# Substitutions in a minibinder against ribosomal protein uL24

An arginine on a strand of large ribosomal subunit protein uL24 meets both the backbone and an acidic side chain of a 75-residue minibinder. The surrounding site is rich in lysine and arginine, with hydrophobic residues among them. All structures and effects on binding described here are computed, not measured.

Target sequence: MRSNKIKTKKLKFHIKKNDLVEVITGEEKERRGRVLEIISEKTMAIVEGINLVKKHQRARSQTKPSGIVTVPAPIHVSNLVLICPKCGKKAKVRMERIENKRVRICRKCGESIE

Starting binder: QIRKMIERRFDFLMGMAREEDEENADYFDELANNAYDAYENGEDATPYFEKLIERFKKDYPDYLYELRFLYQLLR

Computed backbone of the complex, before any changes:
């Protein structure tokens, strides 16, 4: 079998940038936020306001004011559930082709999620 | 918690379906959709998983372990 060059096809998740998601495990359980970034190679996402960590900003210059910034750290996509923007419920999606375009359909309300 | 393990792996399976090129994406999507429907309704998902396994052996061998593990959790 040929090596996993097929794996260089981008791994896409049912969750996309700008989706509203809710955390289903851990300290952040039941908190919601919008996806800022998908980190495909690590199956992780960065979610606004979720998994916040303090990060020291001192590495670039001795003259830069010392600072602690709060940034969202990556969280594994398996810990997230999509919140349908149309019905507001936690929902799995169904993939359908509508007008020659694959779209996500909310399994709760039946509306498309773009 | 077995239910959460199952749900998480279905989320991964759905992501795989969206990664595929158009030629076979609809077939993959329909199998994944039907497998989840069967699971959620307490129905037998075996026919869909058998076809998914054949597809993964051919096109996505690196992910076959996860698919088989999900199938075991449902049997």
């Amino acid at each position: 079998m040929r090596s996993n060059k097929i794996k260089t096809k981008k791994l896409k998740f049912h969750i996309k940038k700008n989706d509203l998601v809710e955390v289903i495990t851990g300290e952040e359980k039941e908190r919601r936020g919008r996806v800022l970034e998908i980190i495909s190679e690590k199956t992780m996402a960065i979610v606004e306001g979720i998994n916040l960590v303090k990060k020291h900003q001192r590495a670039r210059s001795q003259t830069k004011p010392s600072g602690i910034v709060t940034v969202p750290a990556p969280i594994h996509v398996s810990n997230l559930v999509l919140i349908c923007p149309k019905c507001g419920k936690k929902a799995k999606v169904r993939m359908e082709r509508i007008e020659n375009k694959r779209v996500r359909i909310c399994r709760k309300c039946g509306e498309s999620i773009e | 918690q077995i239910r959460k393990m199952i749900e998480r792996r279905f989320d991964f399976l759905m992501g795989m379906a969206r990664e595929e090129d158009e030629e076979n994406a609809d077939y993959f999507d329909e199998l994944a959709n039907n497998a989840y429907d069967a699971y959620e309704n307490g129905e037998d998902a075996t026919p869909y998983f058998e076809k998914l396994i054949e597809r993964f052996k051919k096109d996505y061998p690196d992910y076959l372990y996860e698919l088989r593990f999900l199938y075991q959790l449902l049997r």

That arginine is target R102, which faces the binder's short strand and helix 2. Each step alters the parent, the best design so far. Residues belong to the binder unless marked as the target's.

## Step 1: E19R

E19, in the loop after the strand, rests against target K12. Arginine here ranks worse and is dropped. The variant cannot be placed reliably on the target, possibly because it brings positive charge to a lysine-rich segment.

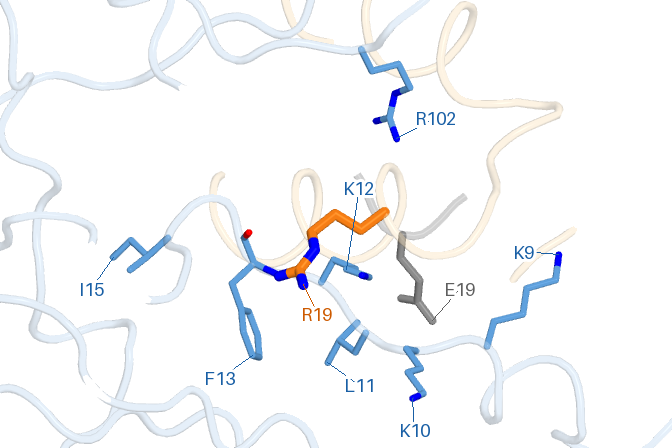
E19R overlaid on the parent's pose near target K12, with the old side chain gray, the new one orange and target residues blue. In every panel, a dashed line is a polar contact in that particular model; the description keeps to bonds found in a majority of the models.

## Step 2: R18I

On the strand, R18 touches target H14 and K16, close to the like charges of target K16 and R104. Isoleucine is predicted to be deleterious. No dependable binding arrangement emerges, so removing the charge appears insufficient in this parent.

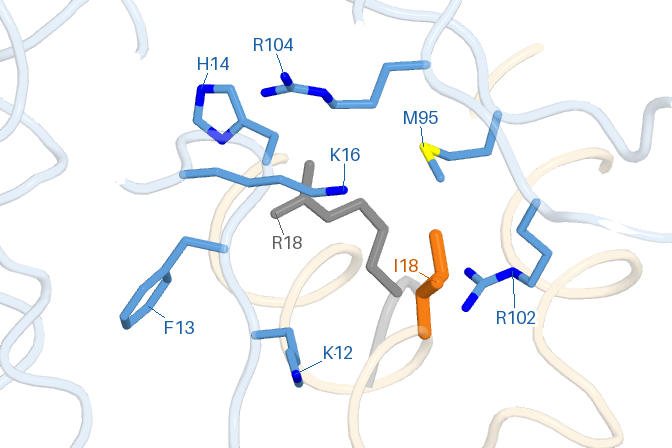
R18I overlaid on the parent's pose, with target H14, K16 and R104.

## Step 3: Y36Q

Y36 in helix 2 lies against target K92 and R107. The glutamine variant ranks lower. Its placement is uncertain, and a ring may suit the long aliphatic stems of those residues better than an amide does.

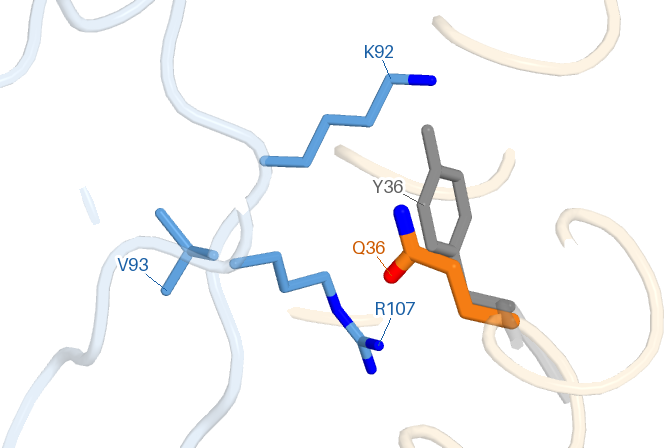
Y36Q beside target K92, V93 and R107.

## Step 4: N33F

N33 in helix 2 touches target R94 and hydrogen-bonds to the backbone of target M95, while its own backbone bonds to target R107. Phenylalanine is expected to hurt, so the starting design remains the parent. The complex is poorly defined, plausibly because a phenyl ring cannot replace the side-chain hydrogen bond.

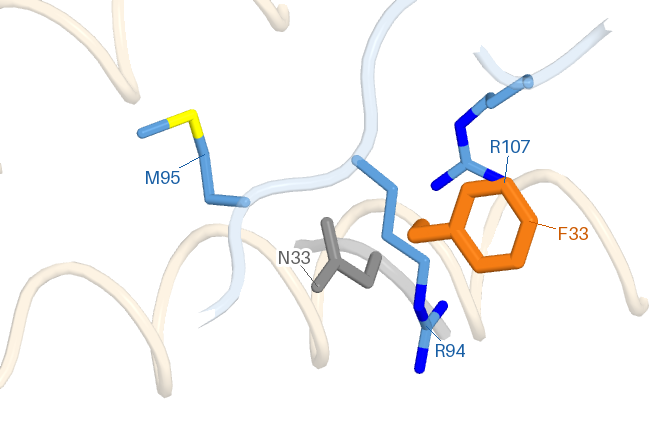
N33F overlaid on the parent's pose, with target R94, M95 and R107.

## Step 5: A17Y

A17, on the strand, makes a backbone hydrogen bond to target R102. Tyrosine is predicted to be beneficial and is carried forward.

The binder shifts, and Y17 lies against target K12 and R102 while pairing backbone to backbone with that lysine. The backbones of M14 and G15 gain bonds to target H14 and R102, respectively. D11 loses its packing against target H14, as does Y36 against target K92. The ring probably fills space that alanine leaves open and helps align the strands.

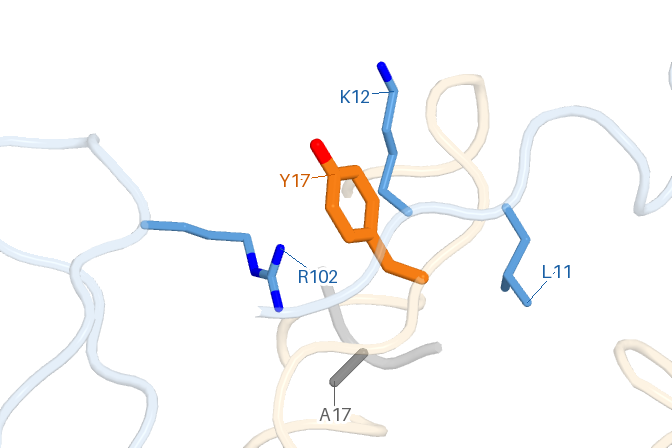
A17Y among target L11, K12 and R102.

## Step 6: G15N, R18Q and E20Q

G15 ends helix 1 with its backbone bonded to target R102, R18 now only grazes target K10, and loop residue E20 has no lasting partner. Together the substitutions rank far worse and are discarded. No reliable complex is modelled. Crowding at the glycine or loss of negative charge could contribute, but neither is isolated.

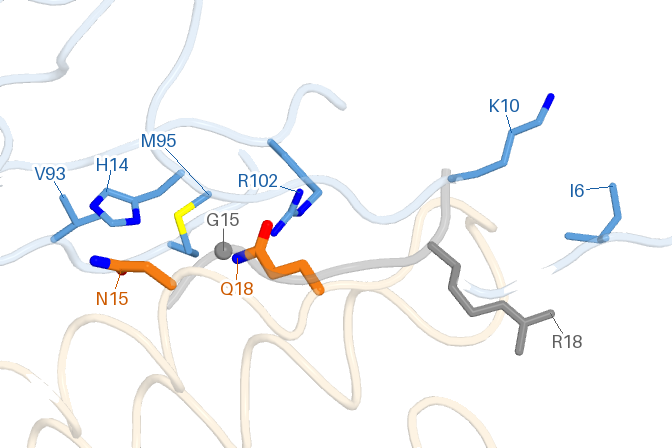
R18Q and G15N overlaid on the parent's pose, with target K10, H14 and R102.

## Step 7: R18P

R18, with its glancing contact to target K10, now changes alone. Proline ranks better and joins the parent.

P18 only brushes target K10 and L11. Elsewhere F12 reaches target V77, M14 reaches target V93 and E19 reaches target K10, while D11 loses a backbone bond to target H14. Isoleucine also removes the charge yet ranks worse, so proline's backbone restraint may be what helps, although the two are tried in different parents.

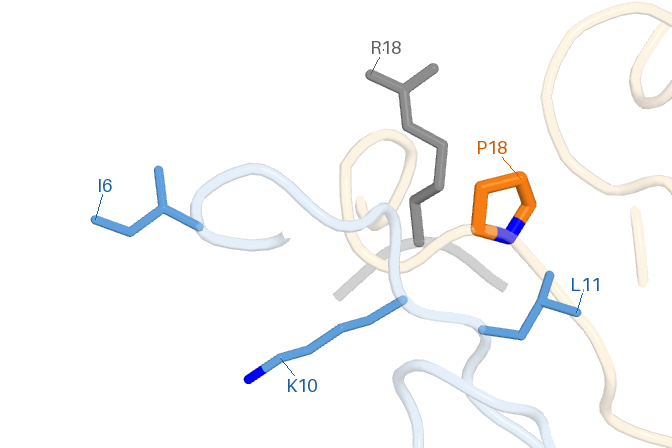
R18P near target K10 and L11.

## Step 8: A25V

A25 in helix 2 is just within reach of target R102. Valine ranks lower and is not kept. It sits more fully against that arginine, and Y17, R9 and F12 gain contacts. However, R8 loses its hydrogen bond to target N79, and M14 loses contacts with target H14 and V93. Extra bulk here may unsettle helix 1.

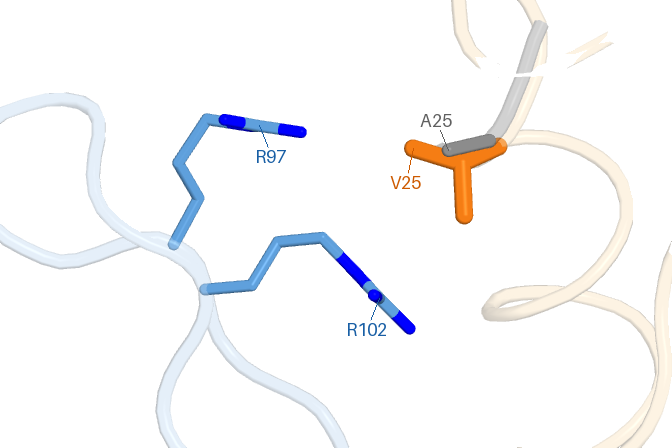
A25V beside target R97 and R102.

## Step 9: F12E, N33T and D37V

F12 in helix 1 nestles among target T43, H76, V77 and S78. In helix 2, N33 bonds to the backbone of target M95, and D37 forms salt bridges with target R94 and R107. The combination is predicted to be strongly deleterious and is dropped. The binder has no well-defined position. Hydrophobic packing, hydrogen bonding and charge pairing are all at risk, and their shares cannot be separated.

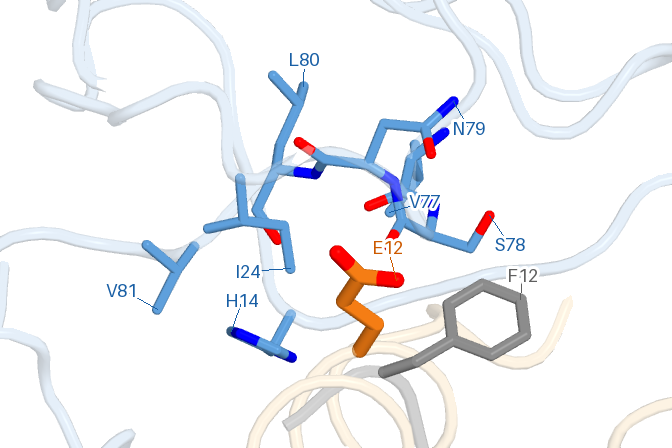
F12E overlaid on the parent's pose near target V77 and S78.

## Step 10: E7R

E7 in helix 1 forms a salt bridge with target K92. Reversing the charge is expected to hurt, and the parent stays. R7 sits near that lysine, making repulsion a likely cause. R8 also loses its bond to target N79, although F12 and P18 gain packing.

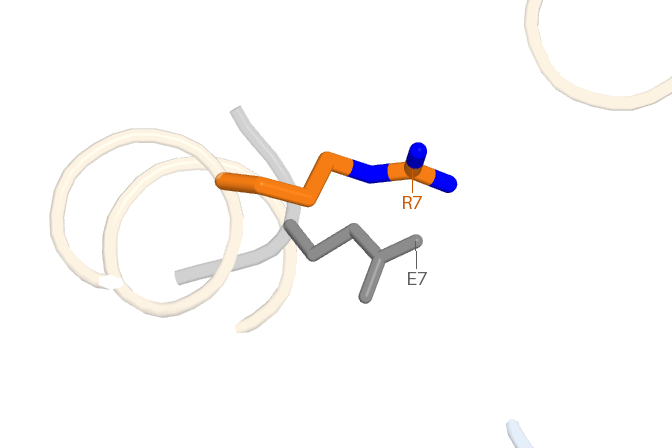
E7R with the old binder overlaid on the new pose and no target residue close enough to draw.

## Step 11: E20D

Loop residue E20 has no persistent contact with the target. Shortening it to aspartate ranks worse, so glutamate stays. D20 is equally unengaged, while D62 gains contact with target K9 and E66 with target L11. These contacts do not explain the result.

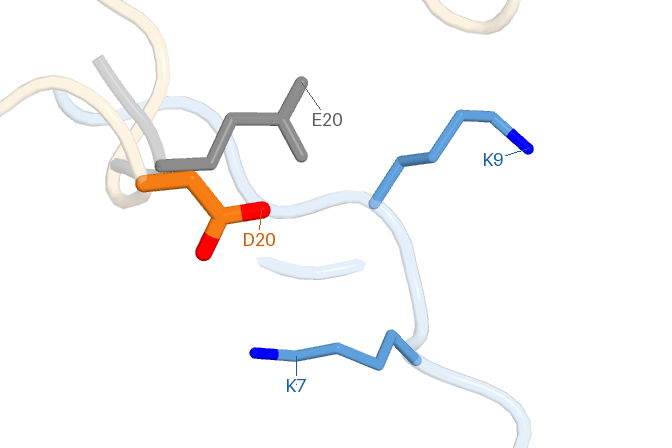
E20D with target K7 and K9.

## Step 12: Y17L

Y17 pairs with the backbone of target K12 and lies against that residue and target R102. Leucine ranks far lower and is rejected. The modelled complex becomes unreliable, suggesting that a branched aliphatic group cannot stand in for the longer, flat tyrosine.

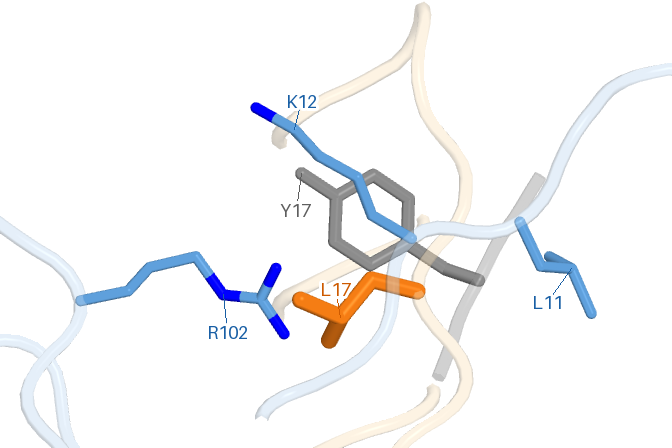
Y17L among target L11, K12 and R102.

## Step 13: D26E

D26 in helix 2 touches target R97 and forms a salt bridge with it. Glutamate is expected to hurt considerably and is not retained.

E26 keeps the contact, but the salt bridge passes to E22. Backbone bonding to target H14 moves from M14 to G15, P18 settles against target L11, and E19 leaves target K10. The longer side chain may fit poorly, though these exchanges hardly explain so large an effect.

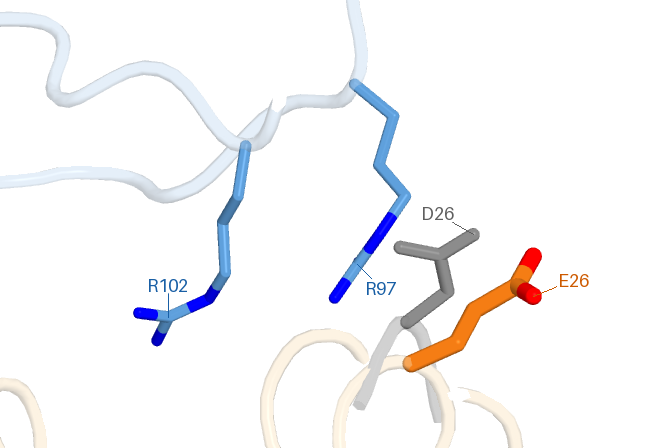
D26E beside target R97 and R102.

## Step 14: E20F

E20 still lacks a steady partner on the target. With phenylalanine the design ranks far worse, leaving the parent unchanged. Its docking is uncertain, and contacts offer no explanation. Since aspartate also ranks worse, the loop may be sensitive to both length and polarity.

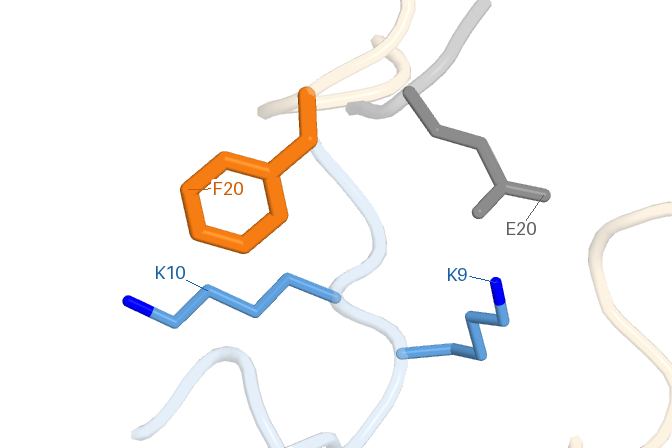
E20F overlaid on the parent's pose near target K9 and K10.

## Step 15: E66T

E66 in helix 4 makes no sustained target contact. Threonine is predicted to be deleterious and is set aside. T66 makes none either, and R8 loses its bond to target N79. The effect may be indirect, as threonine is less suited to helices.

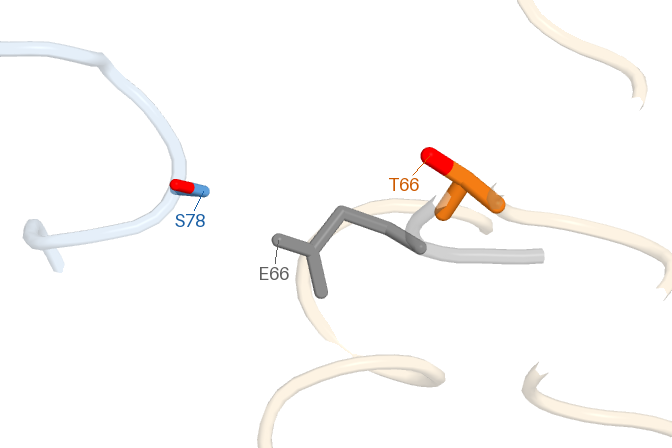
E66T with target S78.

## Step 16: E20W, D29Y and Y60A

E20 is unengaged, while D29 in helix 2 touches target M95 and pairs with the charge of target R102. Loop residue Y60 rests on target K9 and L11. This set ranks far lower and is discarded. No trustworthy arrangement is found, and the cause could lie with any of the substitutions.

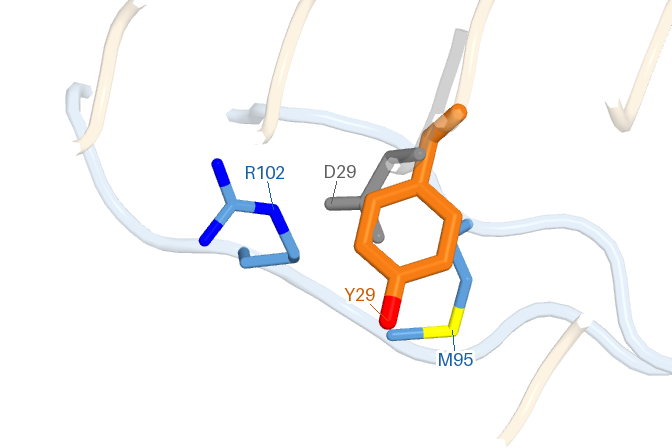
D29Y beside target M95 and R102.

## Step 17: Y27E, P47K and K57A

Y27 in helix 2, like P47 and K57 in helix 3, has no regular contact with the target. The combination ranks higher and becomes the parent.

The new residues also stay off the interface, but the binder shifts. F12 gains target F13, and G15 pairs with the backbone of target H14. E7 loses its salt bridge to target K92, and M14 its contacts with target H14 and V93. Removing a helical proline or making the binder more negative could help, but no single substitution can be credited.

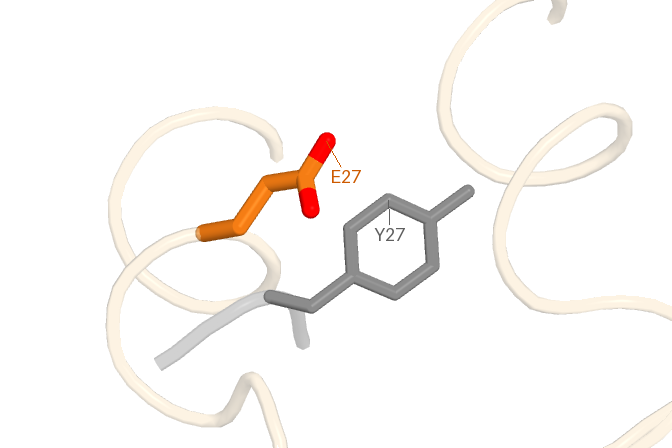
Y27E, with no target residue close enough to draw.

## Step 18: D59E

D59 in helix 3 touches target K9 and forms a salt bridge with it. Glutamate is predicted to be neutral, so aspartate stays. E59 keeps the contact without the bridge, and Y60 leaves target K10. A new salt bridge between E19 and target K12 may compensate.

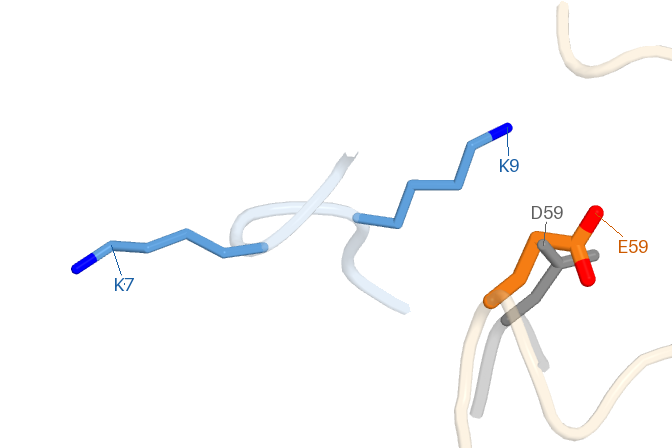
D59E near target K7 and K9.

## Step 19: D26G

D26 still holds its salt bridge to target R97. Glycine ranks about the same and is not adopted. G26 scarcely reaches that arginine, which now pairs with D29, and Y17 loses packing against target K12, F13 and R102. The D26 bridge thus seems replaceable, and glutamate's penalty more likely reflects its extra length.

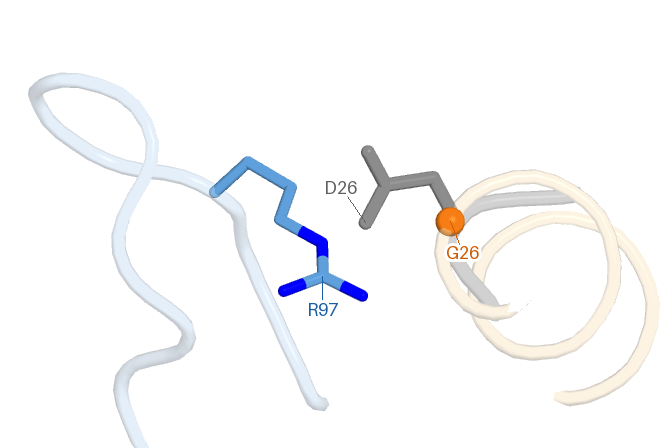
D26G beside target R97.

## The resulting design: A17Y, R18P, Y27E, P47K and K57A

The best design comes from step 17. It ranks far better than the start, and its interface is predicted with confidence.

Final binder: QIRKMIERRFDFLMGMYPEEDEENADEFDELANNAYDAYENGEDATKYFEKLIERFAKDYPDYLYELRFLYQLLR

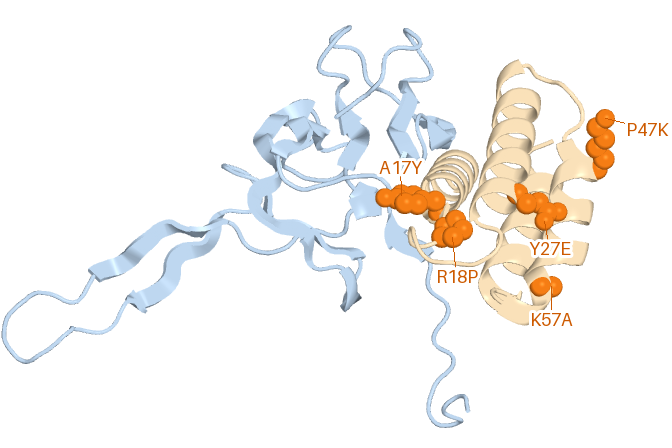
The final complex, with the target pale blue, the binder pale orange and side chains that differ from the start as orange spheres.

## What this target wants from a binder

The predictions favor an acidic binder with aromatic anchors and backbone pairing to target K12 and H14. The clearest support is for tyrosine at 17, which finally lies against target K12, F13, H14, M95 and R102, with proline beside it at 18. G15 contributes backbone pairing, F12 fills the patch around target F13 and V77, and Y60 covers target K9 to L11, though these three are never varied alone.

Along helix 2, the models favor a small residue at 25, a hydrogen-bonding asparagine at 33 and tyrosine at 36. D29, D37 and E40 meet the target's positive charges, while position 26 accepts aspartate or glycine. In the preceding loop, glutamate is preferred at 20, where it ultimately forms salt bridges with target R97 and R102.

The predictions disfavor arginine at 7 or 19, leucine at 17, phenylalanine at 20 or 33, added bulk at 25 or 26, and threonine at 66. They also argue against treating aspartate and glutamate as interchangeable, since the swap is neutral at 59 but is expected to hurt at 20 and 26.